Researcher: The target is a peptidyl-prolyl cis-trans isomerase: MNGMKVETLKQGSGEESKNGDTVNVHYTGTLEDGTKFDSSVDRNQPFSFTLGAGQVIKGWDLGVLGMKIGEKRKLTIPSDLGYGSTGTPGGPIPPNATLIFEVELLGINN

The starting binder is a nanobody, numbered sequentially along its chain: QVQLVETGGGLVQPGGSLKLSCAASGSTIRFYYMGWYRQAPGKQRELVATMHYDGTTYSEDSVKGRFTISRDNAKNTVYLQMNSLKPEDTAVYYCNAKPSMIVLEGYWGQGTQVTVSS

Predicted complex (target, then binder):
Amino acid sequence: MNGMKVETLKQGSGEESKNGDTVNVHYTGTLEDGTKFDSSVDRNQPFSFTLGAGQVIKGWDLGVLGMKIGEKRKLTIPSDLGYGSTGTPGGPIPPNATLIFEVELLGINN
Amino acid sequence: QVQLVETGGGLVQPGGSLKLSCAASGSTIRFYYMGWYRQAPGKQRELVATMHYDGTTYSEDSVKGRFTISRDNAKNTVYLQMNSLKPEDTAVYYCNAKPSMIVLEGYWGQGTQVTVSS
Repeated sequence: MNGMKVETLKQGSGEESKNGDTVNVHYTGTLEDGTKFDSSVDRNQPFSFTLGAGQVIKGWDLGVLGMKIGEKRKLTIPSDLGYGSTGTPGGPIPPNATLIFEVELLGINN
Repeated sequence: QVQLVETGGGLVQPGGSLKLSCAASGSTIRFYYMGWYRQAPGKQRELVATMHYDGTTYSEDSVKGRFTISRDNAKNTVYLQMNSLKPEDTAVYYCNAKPSMIVLEGYWGQGTQVTVSS
């Protein structure tokens, strides 16, 4: 359906994240060729967003849902769930790019 | 929670220069994805230039070589140096700040008008 590949790299425990939660994560995003375009780990600053609220690209709202604290996932996000045929004009994401993220859930704050 | 205030716009003749400032408050923007966008009357907002927190910059082809984005972390401020201005550069210029590339909207300023006219 969504065409996204989700792989659990590390098990988590406790409650699952759900739509409406404020989730706190570390992540690294790369293009298919391995080029890194963003990382909260490099900033040493976790990133927070409201899950399922359309604040982030759709692949993230879908791919982070159901994670438990401590869980790490590899998300392979097709362009339809990322930046589409537009990419980020003048930016690092080309048209029709598949995005690869490793995402670790650090906390769930309501 | 982040507030952005753009300044430095105005009326300038073709070929002139302007330097826009985007002062941030509420959070340190050291690690944010910063961008300048513009919107002419009746047109959609379009990207002008962005800056990754590692210092890498990107700009749209129509302004490449003429506009330069820069950042002063001590002042929590981002700039857009605009040289060789053309009438088609006339627009309201907006600053945008995103804590991550995957954020769709981020934080917007209220804009500053740039008018290039003889």

Modeller: All structures and binding effects here are model predictions, and experiments might show something different.

Researcher: Predict how mutating the binder's tyrosine 58 to leucine, proline 99 to glycine and leucine 104 to proline affects complex formation.

Modeller: It is predicted to be strongly disfavoured. Leu104 makes a backbone hydrogen bond with target Gln55 and packs against Gln55, Val56 and Ile57. Proline has no backbone NH to donate and keeps only the Val56 contact. Leu58 loses target Gly91, and Gly99 may loosen the binder's CDR3 loop.

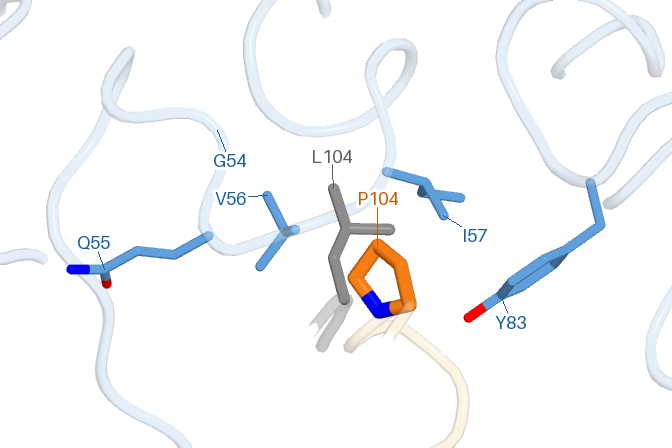
Leucine 104 to proline near target Gln55, Val56 and Ile57, with the old side chain gray, the new one orange and target residues blue. Throughout, dashed lines are the polar contacts of just the one model drawn; some don't hold up in repeat predictions, and the text doesn't count them.

Researcher: True or false: a design with tyrosine 33 to histidine, tyrosine 58 to asparagine and isoleucine 102 to asparagine binds less tightly than the parent sequence, the best so far.

Modeller: True, it is predicted to bind less tightly. Ile102 sits in a hydrophobic target pocket of Phe47, Val56, Ile57, Trp60 and Phe101. Asn102 stops packing against Phe47 and Ile57, and burying its polar amide is probably costly. Asn58 also loses most of its contact with the target, while His33 stays peripheral.

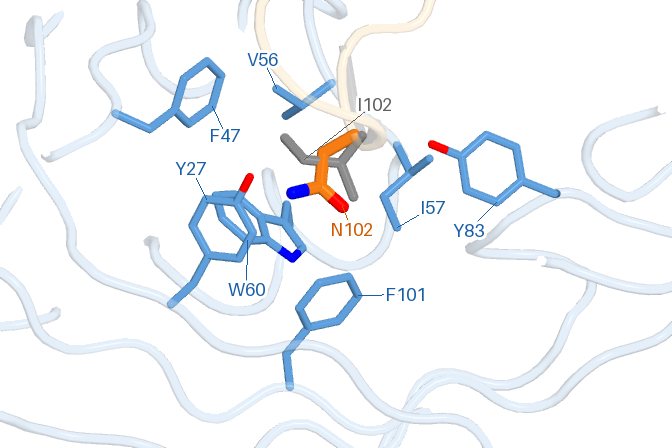
Isoleucine 102 to asparagine among target Phe47, Val56, Ile57, Trp60 and Phe101.

Researcher: How would methionine 101 to leucine and isoleucine 102 to valine change engagement?

Modeller: They are predicted to strengthen it, making this the parent sequence. The smaller Val102 keeps all the pocket contacts and adds a backbone hydrogen bond to target Tyr83. Leu101 loses target Thr88 but still packs against Phe37, Asp38 and Pro92. These compact hydrophobic side chains may seat CDR3 better, though neither can be credited alone.

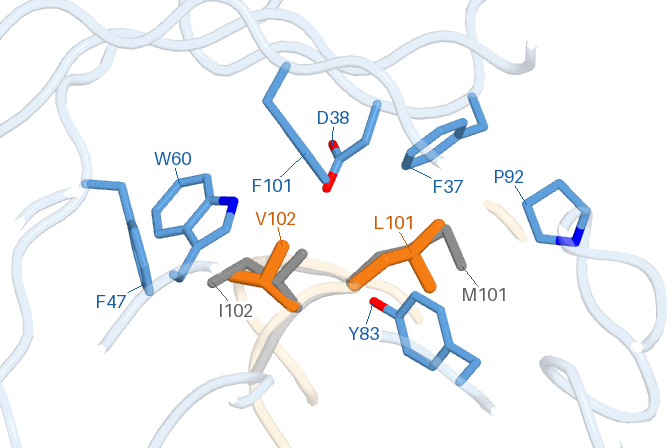
Isoleucine 102 to valine and methionine 101 to leucine near target Phe37, Trp60 and Tyr83.

Researcher: Does a design with proline 99 to tyrosine, serine 100 to lysine and leucine 101 to isoleucine bind more tightly or more loosely?

Modeller: Far more loosely, by prediction, with no reliable binding orientation. In the parent sequence, Pro99 rests on target Phe47 and Ser100 hydrogen-bonds to target Tyr27 and Asp38. Larger residues may crowd this stretch of CDR3, but there are no dependable new contacts to confirm that.

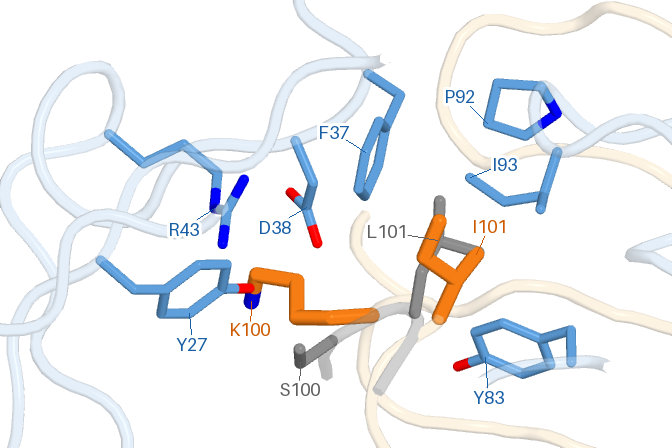
Leucine 101 to isoleucine and serine 100 to lysine, with target Tyr27, Phe37 and Asp38.

Researcher: Is combining tyrosine 58 to serine, proline 99 to aspartate and serine 100 to valine neutral?

Modeller: No, it is predicted to be very detrimental. Val100 touches target Tyr27 and Phe47 but has no hydroxyl for serine's hydrogen bonds. Asp99 loses the backbone hydrogen bond to target Arg43, and binder Val102 slips off Phe47, suggesting a shifted loop. Ser58 still touches target Gly90.

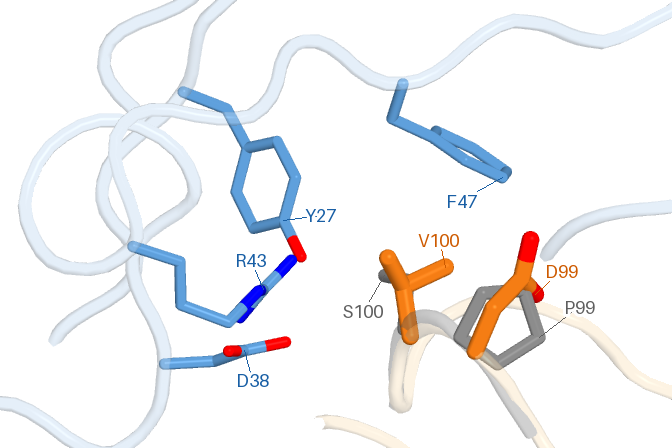
Serine 100 to valine and proline 99 to aspartate near target Tyr27, Asp38, Arg43 and Phe47.

Researcher: What's the binding outcome of phenylalanine 31 to glutamine, serine 100 to arginine and leucine 101 to valine?

Modeller: A large predicted reduction. Arg100 keeps the hydrogen bond to target Tyr27 but brings positive charge close to target Arg43, which probably repels it. Both Arg100 and the shorter Val101 lose their hydrogen bonds to target Asp38. A new backbone hydrogen bond from Gln31 to Arg43 apparently cannot compensate.

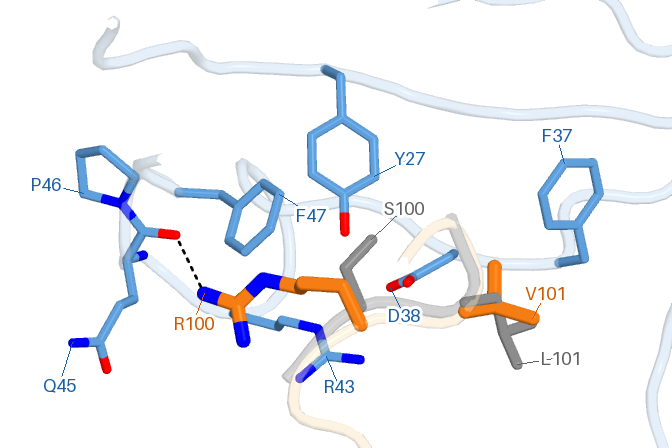
Serine 100 to arginine and leucine 101 to valine near target Tyr27, Asp38 and Arg43.

Researcher: Predict the effect of tyrosine 58 to phenylalanine, proline 99 to valine and serine 100 to threonine on complex formation.

Modeller: It is predicted to be strongly disfavoured. Phe58 and Thr100 preserve their contacts, while Val99 loses the hydrogen bond to target Arg43 and binder Leu101 stops packing against target Asp38. Those losses hardly explain so large a drop. Proline's rigidity may matter for the loop's shape.

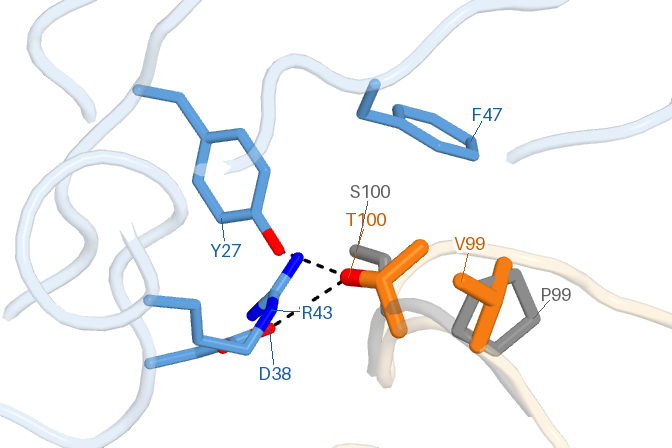
Serine 100 to threonine and proline 99 to valine near target Tyr27, Asp38, Arg43 and Phe47.

Researcher: True or false: tyrosine 33 to tryptophan, tyrosine 53 to phenylalanine and leucine 104 to phenylalanine give looser binding than the parent sequence.

Modeller: True, binding is predicted to be looser. Trp33 trades a hydrogen bond to target Gly90 for packing against Asp38 and Pro92. Phe53 lacks the hydroxyl that bonded to target Asp38 and Ser39. Phe104 keeps its backbone bond to target Gln55 but no longer packs against it. The responsible mutation is unclear.

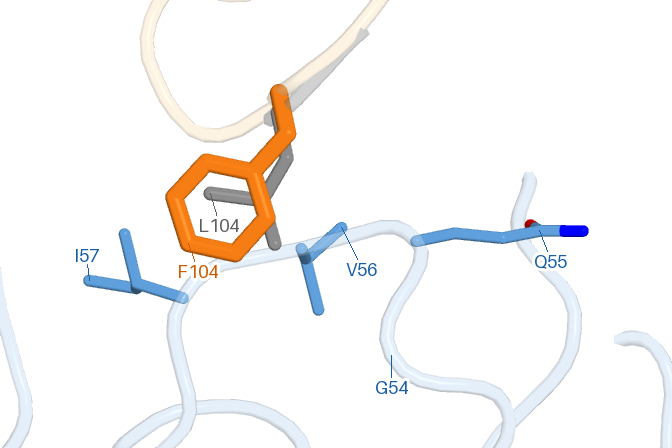
Leucine 104 to phenylalanine beside target Gln55, Val56 and Ile57.

Researcher: How would phenylalanine 31 to glutamine, tyrosine 58 to glutamine and valine 102 to tyrosine change engagement?

Modeller: They are predicted to weaken it greatly, leaving no trustworthy arrangement of the complex. Tyrosine is plausibly too large for the pocket that holds Val102. The glutamines also replace rings that rest against target Arg43 and Gly90.

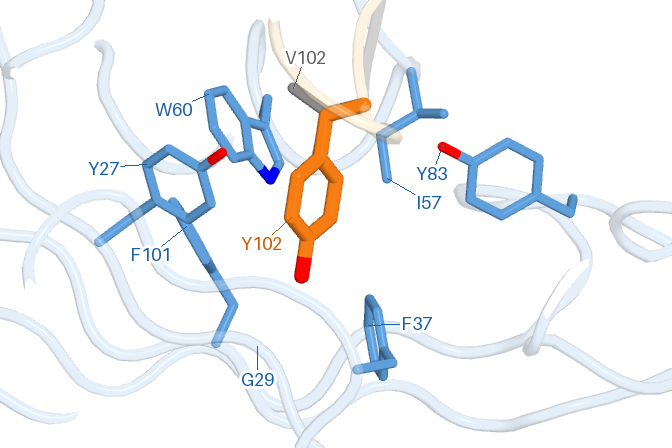
Valine 102 to tyrosine, with target Tyr27, Ile57, Trp60 and Phe101.

Researcher: Is binding tighter or looser with phenylalanine 31 to aspartate, tyrosine 53 to glutamate and serine 100 to lysine?

Modeller: It is predicted to be much looser, and the binder finds no convincing placement. Acidic residues might suit target Arg43, but Glu53 could repel target Asp38, to which Tyr53 hydrogen-bonds. Lys100 also replaces a small hydroxyl with a long, charged chain.

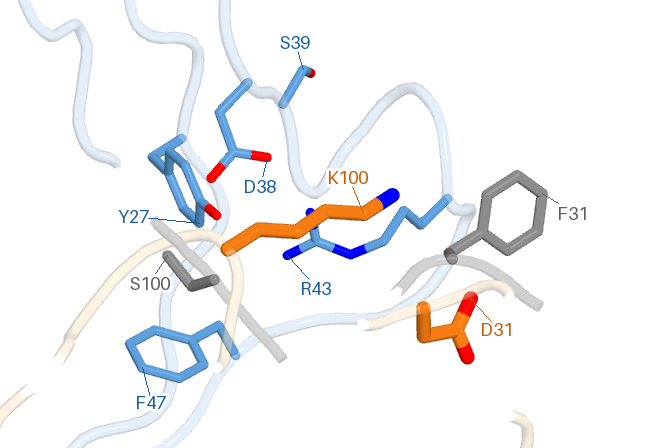
Serine 100 to lysine and phenylalanine 31 to aspartate, laid onto the earlier design's pose near target Tyr27, Asp38 and Arg43.

Researcher: Are tyrosine 33 to phenylalanine and tyrosine 53 to arginine neutral together?

Modeller: Yes, they are predicted to be about neutral, and the parent sequence stays. Arg53 replaces tyrosine's hydrogen bonds with a salt bridge to target Asp38, but also sits near the positive target Arg43. Phe33 loses the hydrogen bond to target Gly90. Gains and losses may cancel.

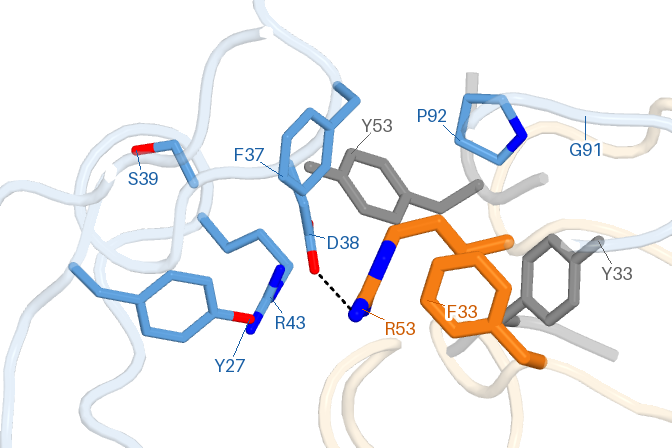
Tyrosine 53 to arginine and tyrosine 33 to phenylalanine near target Asp38, Ser39 and Arg43.

Researcher: What's the outcome of tyrosine 58 to arginine, serine 100 to tryptophan and valine 102 to leucine?

Modeller: A large reduction in predicted binding. Trp100 touches more of the target but loses both of serine's hydrogen bonds. Leu102 gains target Tyr27 while losing Val56 and the Tyr83 bond, and binder Leu101 detaches from target Asp38. The extra bulk may displace CDR3. Arg58 keeps its contact with target Gly90.

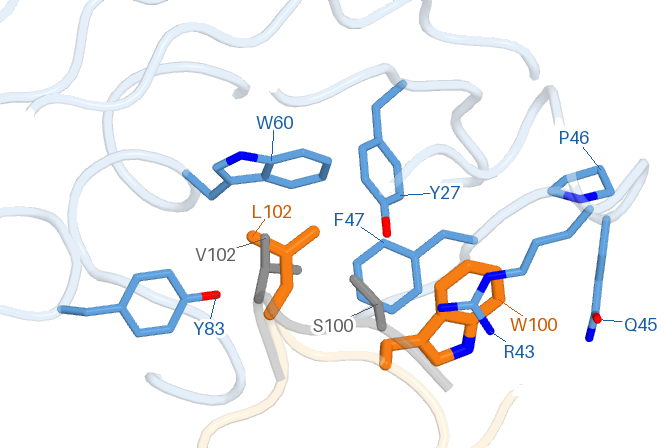
Valine 102 to leucine and serine 100 to tryptophan near target Tyr27, Phe47, Trp60 and Tyr83.

Researcher: Predict what serine 100 to glutamate, leucine 101 to tyrosine and leucine 104 to isoleucine do to complex formation.

Modeller: It is predicted to be disfavoured. Glu100 forms a salt bridge with target Arg43 but lies close to the negative target Asp38. With opposite charges flanking this spot, either charge on the binder may meet repulsion. Tyr101 loses packing against target Phe37, while Ile104 keeps leucine's contacts.

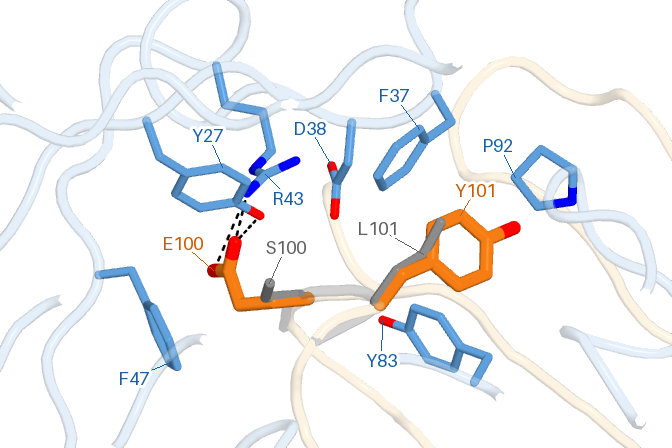
Leucine 101 to tyrosine and serine 100 to glutamate near target Phe37, Asp38 and Arg43.

Researcher: True or false: phenylalanine 31 to leucine, tyrosine 53 to phenylalanine and valine 103 to aspartate make binding less tight.

Modeller: False, binding is predicted to be tighter, and this becomes the parent sequence. Asp103 stays against target Phe47 and adds a hydrogen bond to Gln55. Leu31 reaches target Gln45 as well as Arg43. Phe53 swaps hydrogen bonds for packing against target Asp38 and Arg43. It also appeared in a weaker design, so its own contribution is uncertain. Binder Ser100 loses its Asp38 bond, which therefore seems dispensable.

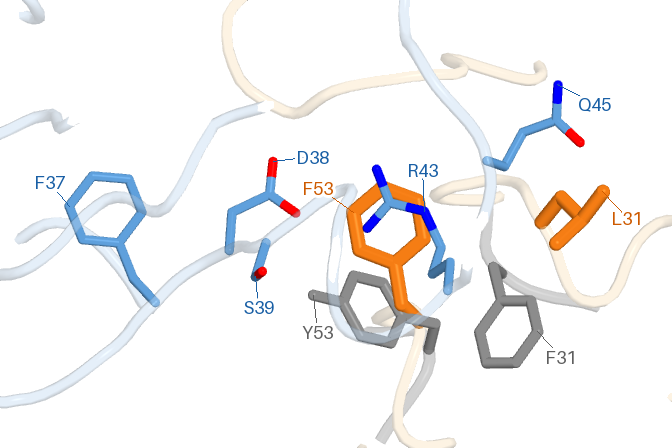
Tyrosine 53 to phenylalanine and phenylalanine 31 to leucine near target Asp38, Arg43 and Gln45.

Researcher: How would leucine 31 to phenylalanine, leucine 101 to asparagine and valine 102 to proline change engagement?

Modeller: They are predicted to weaken it sharply, with no well-defined complex. Asn101 puts a polar group where leucine meets target Phe37 and Pro92. Pro102 lacks a backbone NH, probably disrupting the hydrogen bonding that anchors valine. Phe31 simply restores the starting residue.

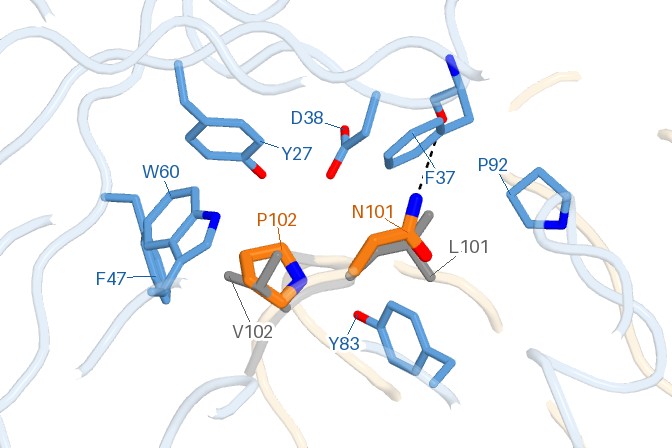
Valine 102 to proline and leucine 101 to asparagine, with target Phe37, Trp60, Tyr83 and Pro92.

Researcher: Do threonine 28 to serine, histidine 52 to tyrosine and phenylalanine 53 to isoleucine tighten or loosen binding?

Modeller: They are predicted to tighten it, and all three enter the parent sequence. In CDR2, His52 touches target Pro92 and hydrogen-bonds to Phe37's backbone. Tyr52 instead lies along the target loop from Thr88 to Pro92 and bonds to Pro89's backbone. That glycine- and proline-rich surface plausibly suits a broad ring. Ile53 keeps only target Arg43, while binder Tyr33 now bonds to target Asp38. Position 28 has no steady contact with either residue.

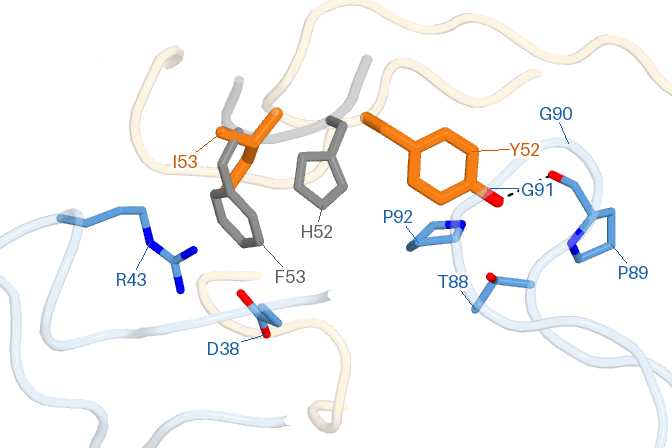
Histidine 52 to tyrosine and phenylalanine 53 to isoleucine near target Arg43 and the Thr88 to Pro92 loop.

Researcher: Is combining leucine 31 to histidine, tyrosine 33 to glutamine and tyrosine 58 to phenylalanine neutral?

Modeller: No, it is predicted to be highly detrimental. Tyr33 packs against and hydrogen-bonds to target Asp38, whereas Gln33 makes no lasting contact. His31 and Phe58 keep their partners, but binder Ile53 loses target Arg43 and Leu101 loses target Pro92. Tyr33 may help support those neighbours.

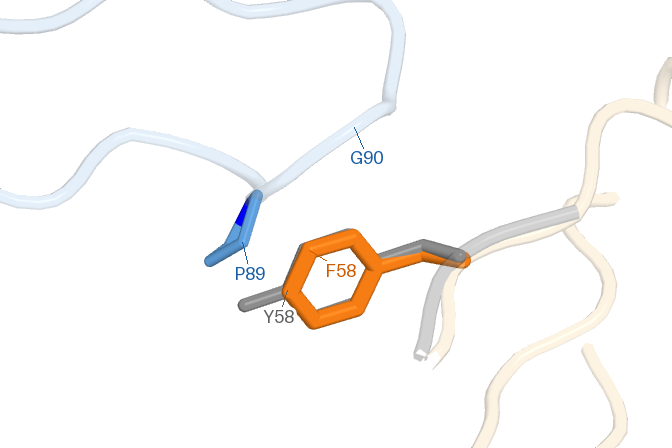
Tyrosine 58 to phenylalanine beside target Pro89 and Gly90.

Researcher: What's the outcome of tyrosine 52 to leucine, isoleucine 53 to phenylalanine and valine 102 to isoleucine?

Modeller: A large predicted loss of binding. Leu52 only grazes target Pro92, giving up tyrosine's coverage of the loop. Ile102 fills the pocket but loses the bond to target Tyr83, while Phe53 regains target Asp38. Both occurred in earlier parent sequences, so Leu52 is the likeliest cause, though it is not isolated.

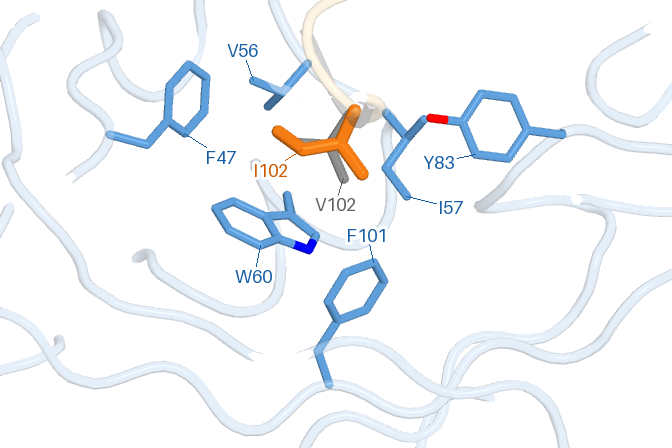
Valine 102 to isoleucine among target Phe47, Ile57, Trp60 and Tyr83.

Researcher: Which design is best overall?

Modeller: The one carrying Ser28, Leu31, Tyr52, Ile53, Leu101, Val102 and Asp103, predicted to bind far better than the start, with a confidently modelled interface: QVQLVETGGGLVQPGGSLKLSCAASGSSIRLYYMGWYRQAPGKQRELVATMYIDGTTYSEDSVKGRFTISRDNAKNTVYLQMNSLKPEDTAVYYCNAKPSLVDLEGYWGQGTQVTVSS

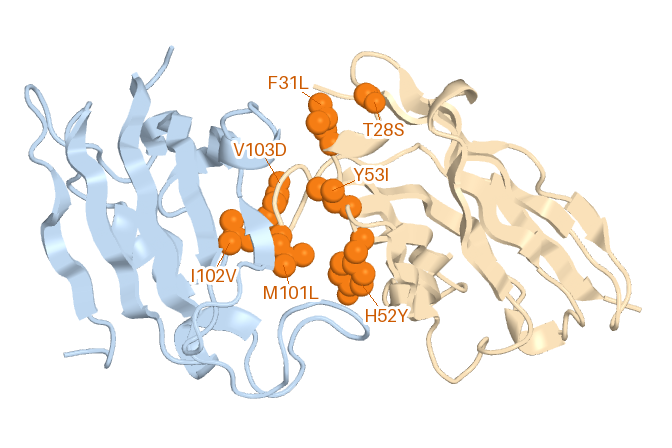
The whole final complex, with the target pale blue, the binder pale orange and side chains differing from the start as orange spheres.

Researcher: What does this target want from a binder?

Modeller: The predictions favour a compact CDR3 anchor. Val102 fills the target's hydrophobic pocket around Trp60, Leu101 covers Phe37 and Pro92, and Leu104 lies along Gln55 to Ile57, all with backbone hydrogen bonds. Rigid Pro99 and small, uncharged Ser100 are best kept, since every design replacing either fares worse.

Around that anchor, they favour tyrosines at 52 and 58 against the target's Pro89 loop, Tyr33 against Asp38, and hydrophobic residues at 31 and 53 against Arg43. They argue against bulk or charge at 100, polar or oversized side chains at 102, and proline at 102 or 104. Because the mutations come in groups, each single-position preference remains an inference.